Researcher: The target is a DUF2845 domain-containing protein from Pseudomonadota, possibly just one domain of it: MPILFCVAIVSVAHAQGRSLPAGALREGTLANEKLIRDAKIGVAAKVAVLGCSKPETLQPFVLAAPTGKIGSRHWKEQWVIGGCGKTYPITIDFMEDGQNAAIWTIRDR

The starting binder is a nanobody, numbered sequentially along its chain: EVQLVESGGGLVQPGGSLRLSCAASGGTLSTYSIGWFRQAPGKEREFVAAIFDSGSYTAYADSVKGRFTISADNSKNTAYLQMNSLKPEDTAVYYCAKFSADFSYDWGQGTLVTVSS

Predicted complex (target, then binder):
Amino acid sequence: MPILFCVAIVSVAHAQGRSLPAGALREGTLANEKLIRDAKIGVAAKVAVLGCSKPETLQPFVLAAPTGKIGSRHWKEQWVIGGCGKTYPITIDFMEDGQNAAIWTIRDR
Amino acid sequence: EVQLVESGGGLVQPGGSLRLSCAASGGTLSTYSIGWFRQAPGKEREFVAAIFDSGSYTAYADSVKGRFTISADNSKNTAYLQMNSLKPEDTAVYYCAKFSADFSYDWGQGTLVTVSS
């Protein structure tokens, strides 16, 4: 799904969740279904390196809105992964690849 | 239900190489993401490597980068882990796993790799 104008609009005023992580703009993700599925593999890998191979929940937050030209925009999210009795905040950079898809990179910090 | 079967484990000297295979049945590999994990005695299972979308993305644990290579052959419905420059700390049971969009894993039964003089 394109990230466009989604005025979806939503209710922006209703970015509820308990509290937003420091620096988060709102709860949710701008990634489409394929990108979410792709990035979950890397997030599962990172969480496993941190000591948990049983991730259970994912709560995404937008940290930085998309900037750049269409086709090469980039944005940043933090996915808070719950599992093994703990939570793991994972920062992910997303960037469009110019081919109507996007790539993702997990930040070490 | 997808079933995963690992093979290729064995005893090898430090500095040696092994290639592990993960054969999938009950579905095609091109609809999965495959990861390799390992568990040494008394330790938690840890991530080793993952491959997605026929190799358009791969990831490695820092401890194996440069030594291990994950690949897939979708025509054989099989993923591979090439392990080079093996060290005693690589000794573990190696598992392949299928990741799905519901954030779950299907695990194989494991194959033992022992790196010892």
């Amino acid at each position: 799904m394109p990230i466009l104008f989604c005025v979806a609009i939503v209710s922006v005023a209703h970015a509820q969740g308990r509290s937003l992580p420091a620096g988060a703009l709102r709860e949710g993700t701008l990634a489409n279904e394929k990108l979410i599925r792709d990035a979950k593999i890397g997030v599962a890998a990172k969480v496993a390196v941190l000591g948990c191979s049983k991730p259970e929940t994912l709560q995404p937050f937008v940290l930085a809105a998309p900037t750049g030209k269409i086709g090469s925009r980039h944005w940043k999210e933090q996915w808070v992964i719950g599992g093994c009795g703990k939570t793991y905040p994972i920062t992910i950079d997303f960037m469009e690849d110019g081919q109507n898809a996007a790539i993702w990179t997990i930040r070490d910090r | 239900e997808v079933q995963l079967v690992e093979s290729g484990g064995g005893l090898v000297q430090p500095g040696g190489s092994l290639r592990l295979s993960c054969a999938a049945s009950g579905g095609t590999l091109s609809t999965y993401s495959i990861g390799w994990f390992r568990q040494a005695p008394g330790k938690e299972r840890e991530f080793v490597a993952a491959i997605f979308d026929s190799g358009s993305y791969t990831a490695y644990a820092d401890s194996v980068k440069g030594r291990f290579t994950i690949s897939a052959d979708n025509s054989k419905n099989t993923a591979y882990l090439q392990m080079n420059s093996l060290k005693p700390e690589d000794t573990a049971v190696y598992y392949c796993a299928k990741f799905s969009a519901d954030f779950s894993y299907d695990w194989g039964q494991g194959t033992l790799v022992t790196v010892s003089s």

Which site are we looking at?

Modeller: A helical stretch of the target from R37 to V49, the loop and strand from S53 to L58, and nearby I81, W104 and I106. All structures and binding effects here are inferred by computation, not observed. The starting nanobody has no reliable pose on the target.

Researcher: How would S33Y, in CDR1, change the interaction?

Modeller: It likely wouldn't change predicted binding. Neither serine nor the much larger tyrosine yields a dependable pose, so there are no contacts to compare. We keep the starting design.

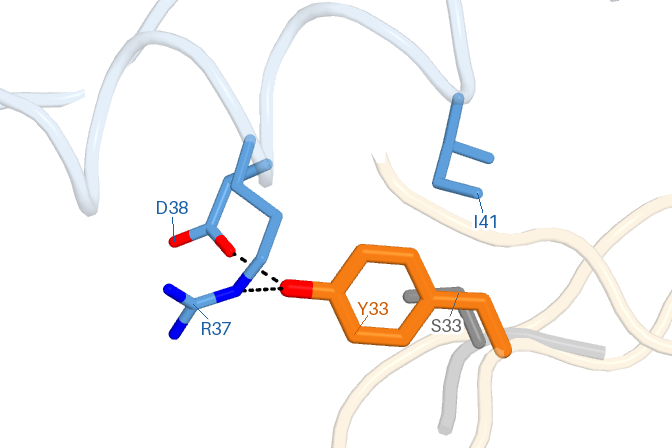
S33Y beside target R37, D38 and I41, with the old side chain gray, the new one orange and target residues blue. Only one of the repeated predictions is pictured each time, with dashes for its possible hydrogen bonds; only those that persist from model to model count as bonds in the text.

Researcher: I'm tempted to drop F52I, in CDR2, from the panel. Would that mean missing a better binder?

Modeller: Yes, keep it; it is predicted to bind better. A credible pose emerges, with I52 against target I41, A45 and W104. A compact, branched side chain may fit this hydrophobic patch more easily than a phenyl ring. This becomes the best design so far.

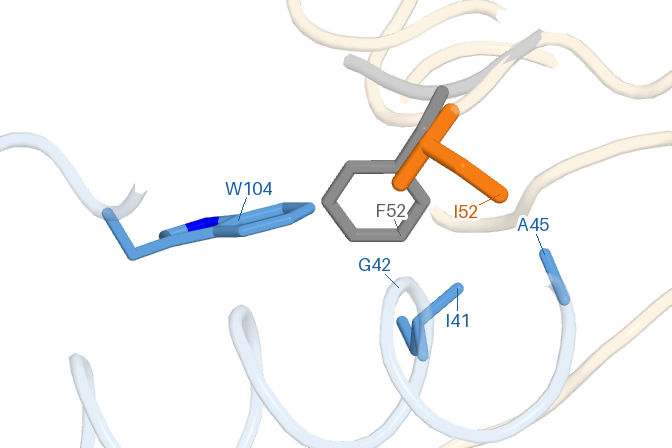
F52I with target I41, G42, A45 and W104, the old binder overlaid on the new pose.

Researcher: Which direction does binding move with F103H, in CDR3?

Modeller: Sharply downward, in the prediction. F103 rests against target K40, A44, P55, E56 and I81, and with histidine the pose becomes uncertain. Its smaller, more polar ring is probably a poor replacement on a surface where even lysine and glutamate can offer nonpolar carbons for packing.

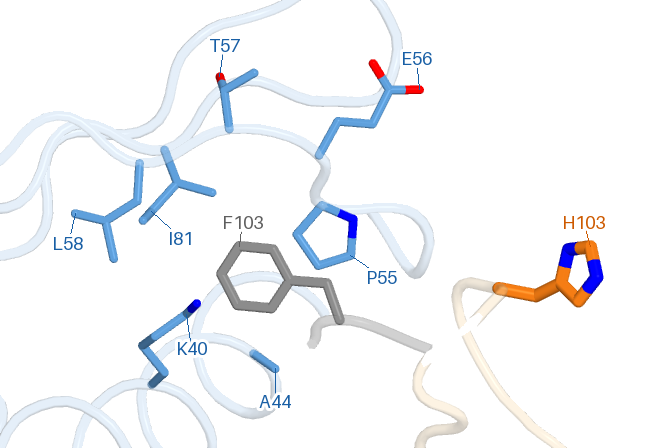
F103H overlaid on the earlier pose, among target K40, A44, P55, E56 and I81.

Researcher: What would F103S do to the interaction?

Modeller: It would be expected to weaken it greatly. No convincing pose remains. Serine is small and polar, so it presumably leaves empty the space that phenylalanine fills between the target's helix and its P55 region. F103 stays.

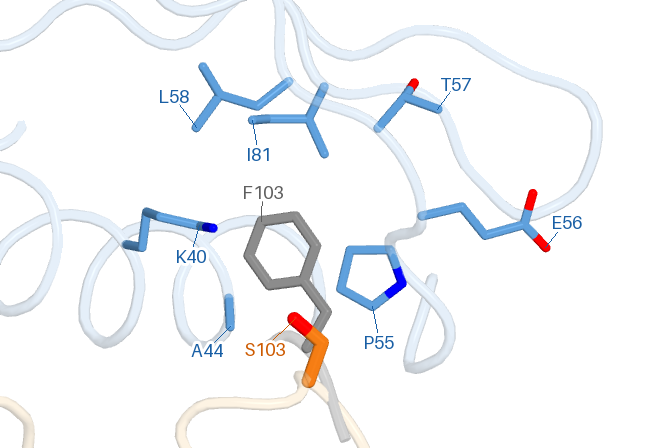
F103S overlaid on the earlier pose, among target K40, A44, P55, E56 and I81.

Researcher: Would I miss a better binder by dropping F99V, also in CDR3?

Modeller: No, drop it; predicted binding declines. F99 lies on target A44 and A45, whose small side chains leave room for a ring against the helix. Valine is hydrophobic too, but may be too short to cover them, and the candidate has no clear placement.

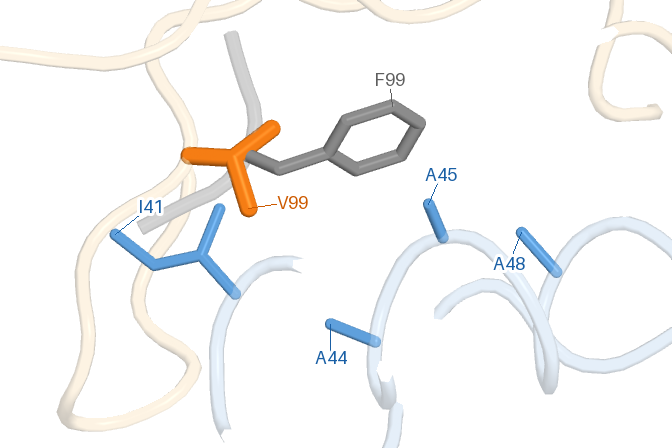
F99V near target I41, A44, A45 and A48.

Researcher: Which way does binding go with Y57W, in CDR2?

Modeller: Nowhere; the prediction stays about flat. Y57 touches target W104, whereas tryptophan lies against target A45 and K46. The binder's I52 also loses its contact with target I41. The larger ring seems to trade contacts for no net gain, so we retain Y57.

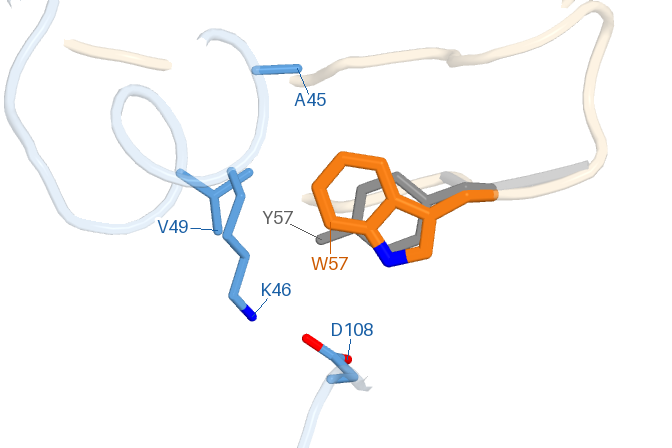
Y57W with target A45, K46 and V49, the old binder overlaid on the new pose.

Researcher: How would F103I affect the interaction?

Modeller: The model says it would weaken it, though less than histidine or serine does. Again the pose is unreliable. Isoleucine preserves hydrophobicity, which may soften the loss, but lacks the broad face that phenylalanine spreads from target K40 to I81. The best design so far is unchanged.

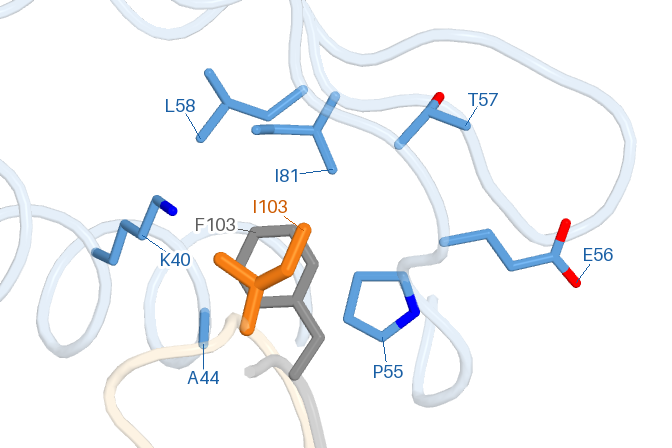
F103I among target K40, A44, P55, E56 and I81.

Researcher: Suppose I leave F99P off the panel. Am I missing a better binder?

Modeller: No, leave it off; computed binding falls steeply, and the nanobody has no settled position. Proline removes the aromatic ring covering target A44 and A45. It also restricts the backbone and lacks an amide hydrogen, so it may distort the start of CDR3.

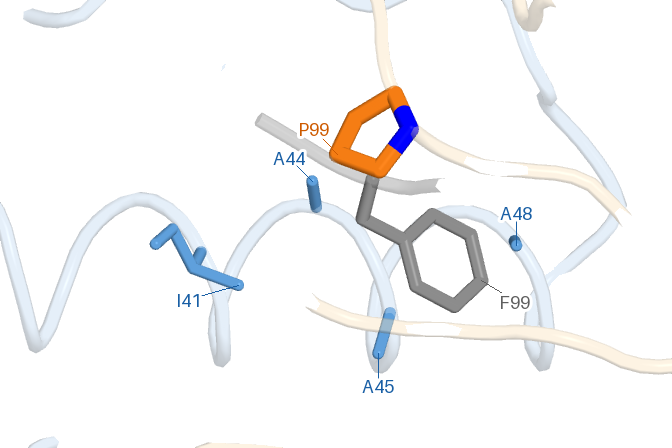
F99P overlaid on the earlier pose, near target I41, A44, A45 and A48.

Researcher: Which direction does binding move with Y57E?

Modeller: Downward, by prediction, so tyrosine stays. Its contact with target W104 gives way to an uncertain pose. Glutamate puts a charge where a ring lay on a hydrophobic side chain. Since tryptophan is tolerated here, I infer that the position suits an aromatic residue.

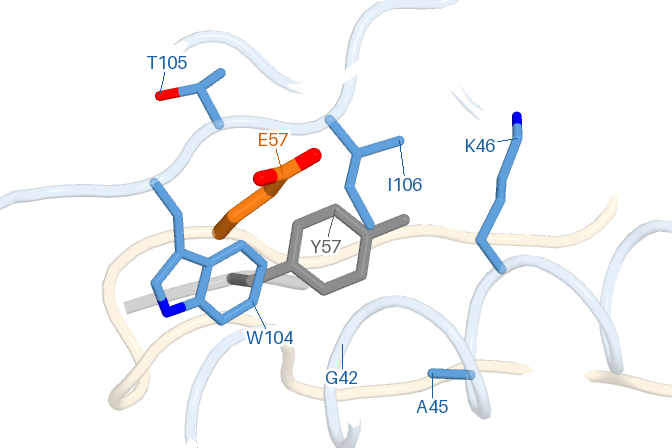
Y57E overlaid on the earlier pose, near target G42, A45, K46, W104 and I106.

Researcher: How would F99Y/S100P change the interaction?

Modeller: The pair is predicted to weaken it greatly. Beforehand, F99 covers target A44 and A45 while S100 just grazes target I41; afterwards, no pose is trustworthy. The added hydroxyl might be hard to bury, or proline might bend CDR3 unfavorably. This candidate cannot separate those possibilities, and neither substitution is kept.

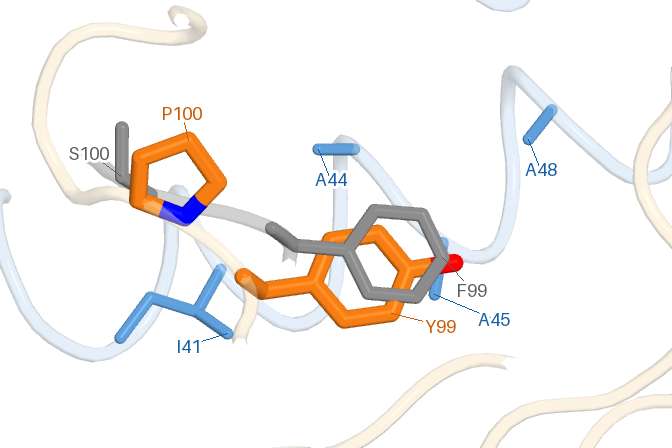
F99Y/S100P near target I41, A44, A45 and A48.

Researcher: I'm tempted to drop S33N. Would I lose a better binder?

Modeller: Yes, keep it; modelled binding improves. Serine only brushes target I41, while the somewhat longer asparagine settles against it. The gain plausibly comes from that closer fit, as no hydrogen bond to the target appears there. The earlier tyrosine is a poor comparison, because that design lacked I52 and a defined pose. F52I/S33N is now the best design so far.

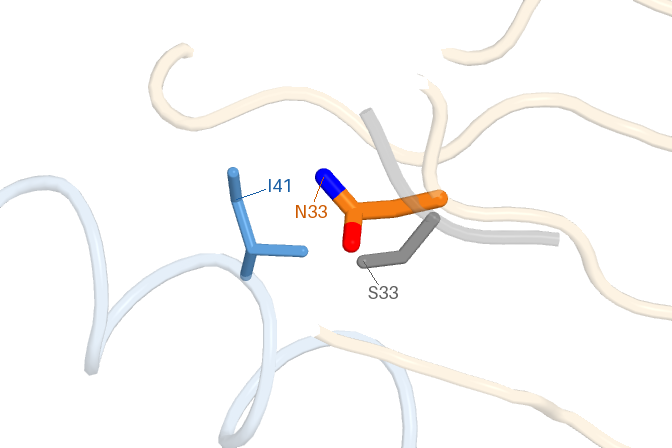
S33N beside target I41.

Researcher: Where does binding go with F103W?

Modeller: Upward, according to the model. In the current design, F103 touches target K40, A44, P55, E56 and L58. Tryptophan gives up A44, keeps the others, reaches T57 and I81, and forms a hydrogen bond to the backbone of K40. The binder's Y105 also gains a hydrogen bond to the backbone of target S53.

Indole offers a wider face than phenyl, plus an NH donor, which probably explains the better fit. We carry F103W forward.

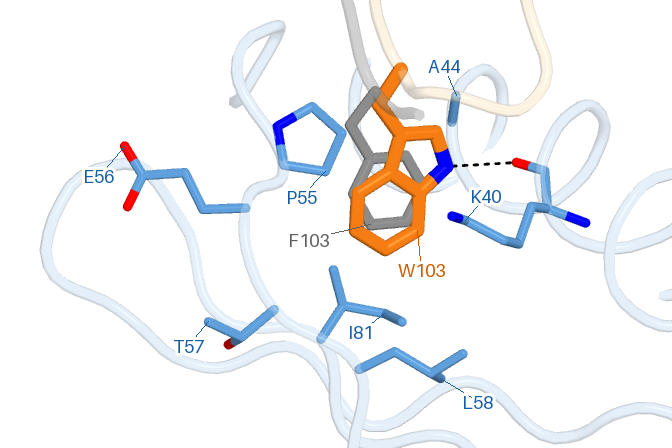
F103W among target K40, A44, P55, E56, T57, L58 and I81.

Researcher: What would Y32F/Y105K do to the interaction?

Modeller: It would be expected to strengthen it, so both join the best design so far. Position 32, in CDR1, has no consistent target contact with either ring. In CDR3, lysine preserves Y105's hydrogen bond to the backbone of target S53 but loses its packing there. These contacts don't explain the gain, and neither substitution can be credited alone.

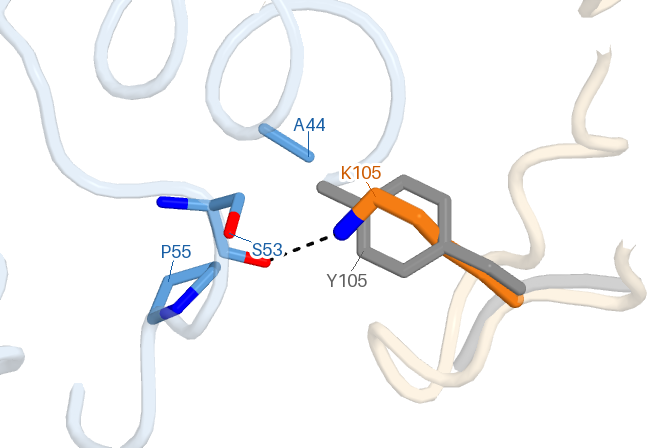
Y105K near target A44, S53 and P55.

Researcher: If I drop W103L, do I miss a better binder?

Modeller: No, drop it; predicted binding declines sharply, leaving no dependable pose. Leucine's side chain cannot supply the hydrogen bond to target K40, and is probably too small to span P55 through L58 and I81. As with isoleucine, hydrophobicity alone appears insufficient.

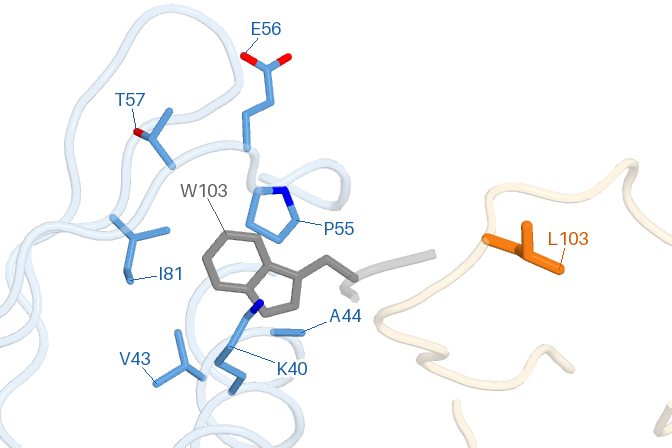
W103L overlaid on the earlier pose, among target K40, P55, E56, T57 and I81.

Researcher: Which direction does binding move with S100P alone?

Modeller: Steeply downward in the model, so serine stays. S100 hardly meets target I41, yet proline leaves the pose unresolved. That points to the shape of CDR3 more than to a lost contact. Proline could therefore account for the F99Y/S100P result, leaving the effect of F99Y itself unknown.

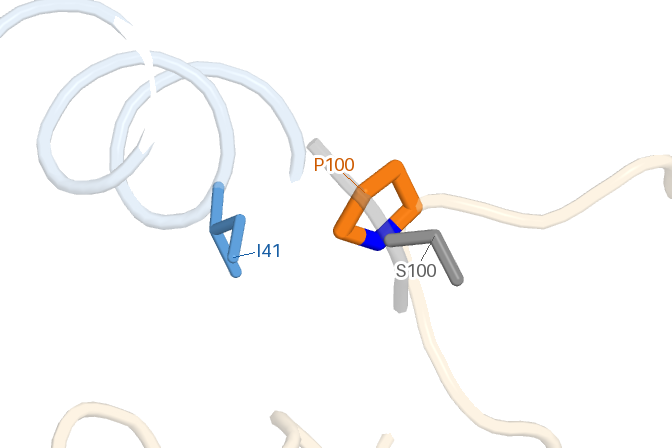
S100P overlaid on the earlier pose, beside target I41.

Researcher: How would F99L change the interaction?

Modeller: It would weaken it greatly, the prediction says, and we keep phenylalanine. F99 now rests on target A44, and with leucine there is no convincing placement. Leucine is longer than valine and does not help either, so the flat ring may matter more than reach, perhaps also by supporting the loop.

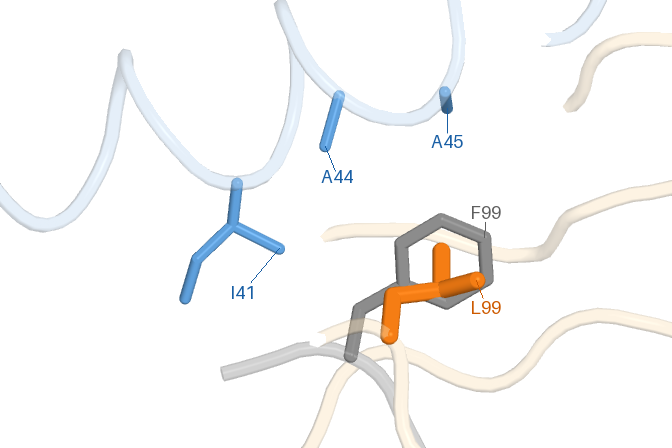
F99L overlaid on the earlier pose, near target I41, A44 and A45.

Researcher: Which design is best overall?

Modeller: The one carrying Y32F/S33N/F52I/F103W/Y105K: EVQLVESGGGLVQPGGSLRLSCAASGGTLSTFNIGWFRQAPGKEREFVAAIIDSGSYTAYADSVKGRFTISADNSKNTAYLQMNSLKPEDTAVYYCAKFSADWSKDWGQGTLVTVSS

It is predicted to bind far better than the start, with a well-defined interface.

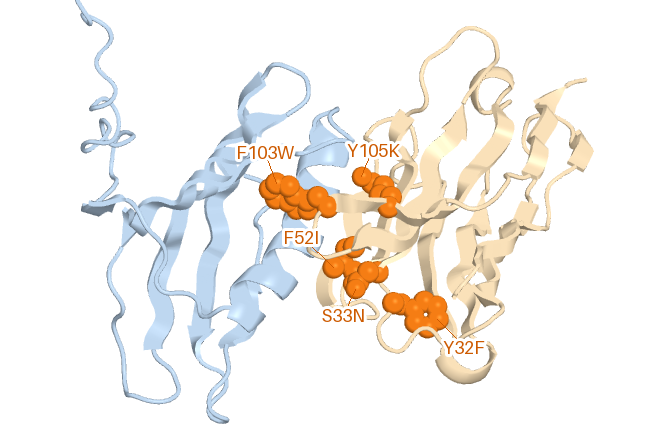
The whole final complex, with the target pale blue, the binder pale orange and side chains that differ from the start as orange spheres.

Researcher: So what does this target want from a binder?

Modeller: The predictions favor close packing along its helix, with a large aromatic side chain alongside. Tryptophan at binder position 103 serves best, spanning target K40, P55 through L58 and I81, and hydrogen bonding to the K40 backbone. Phenylalanine at 99 covers target A44. Branched, hydrophobic I52 meets target I41, A45 and W104, while modestly sized N33 also sits against I41. Position 57 suits an aromatic ring, with tyrosine ending up against target G42, A45, W104 and I106.

Around these, the binder's A101 touches target R37 and I41 and uses its backbone to hydrogen bond to K40. Framework F47 meets target A48 and V49, and framework F37 meets target S53, though none of those binder positions is varied here. K105 bonds to the backbone of target S53, and is favored as a pair with F32.

The predictions argue against histidine, serine, isoleucine or leucine at 103, valine or leucine at 99, glutamate at 57, and proline at either 99 or 100.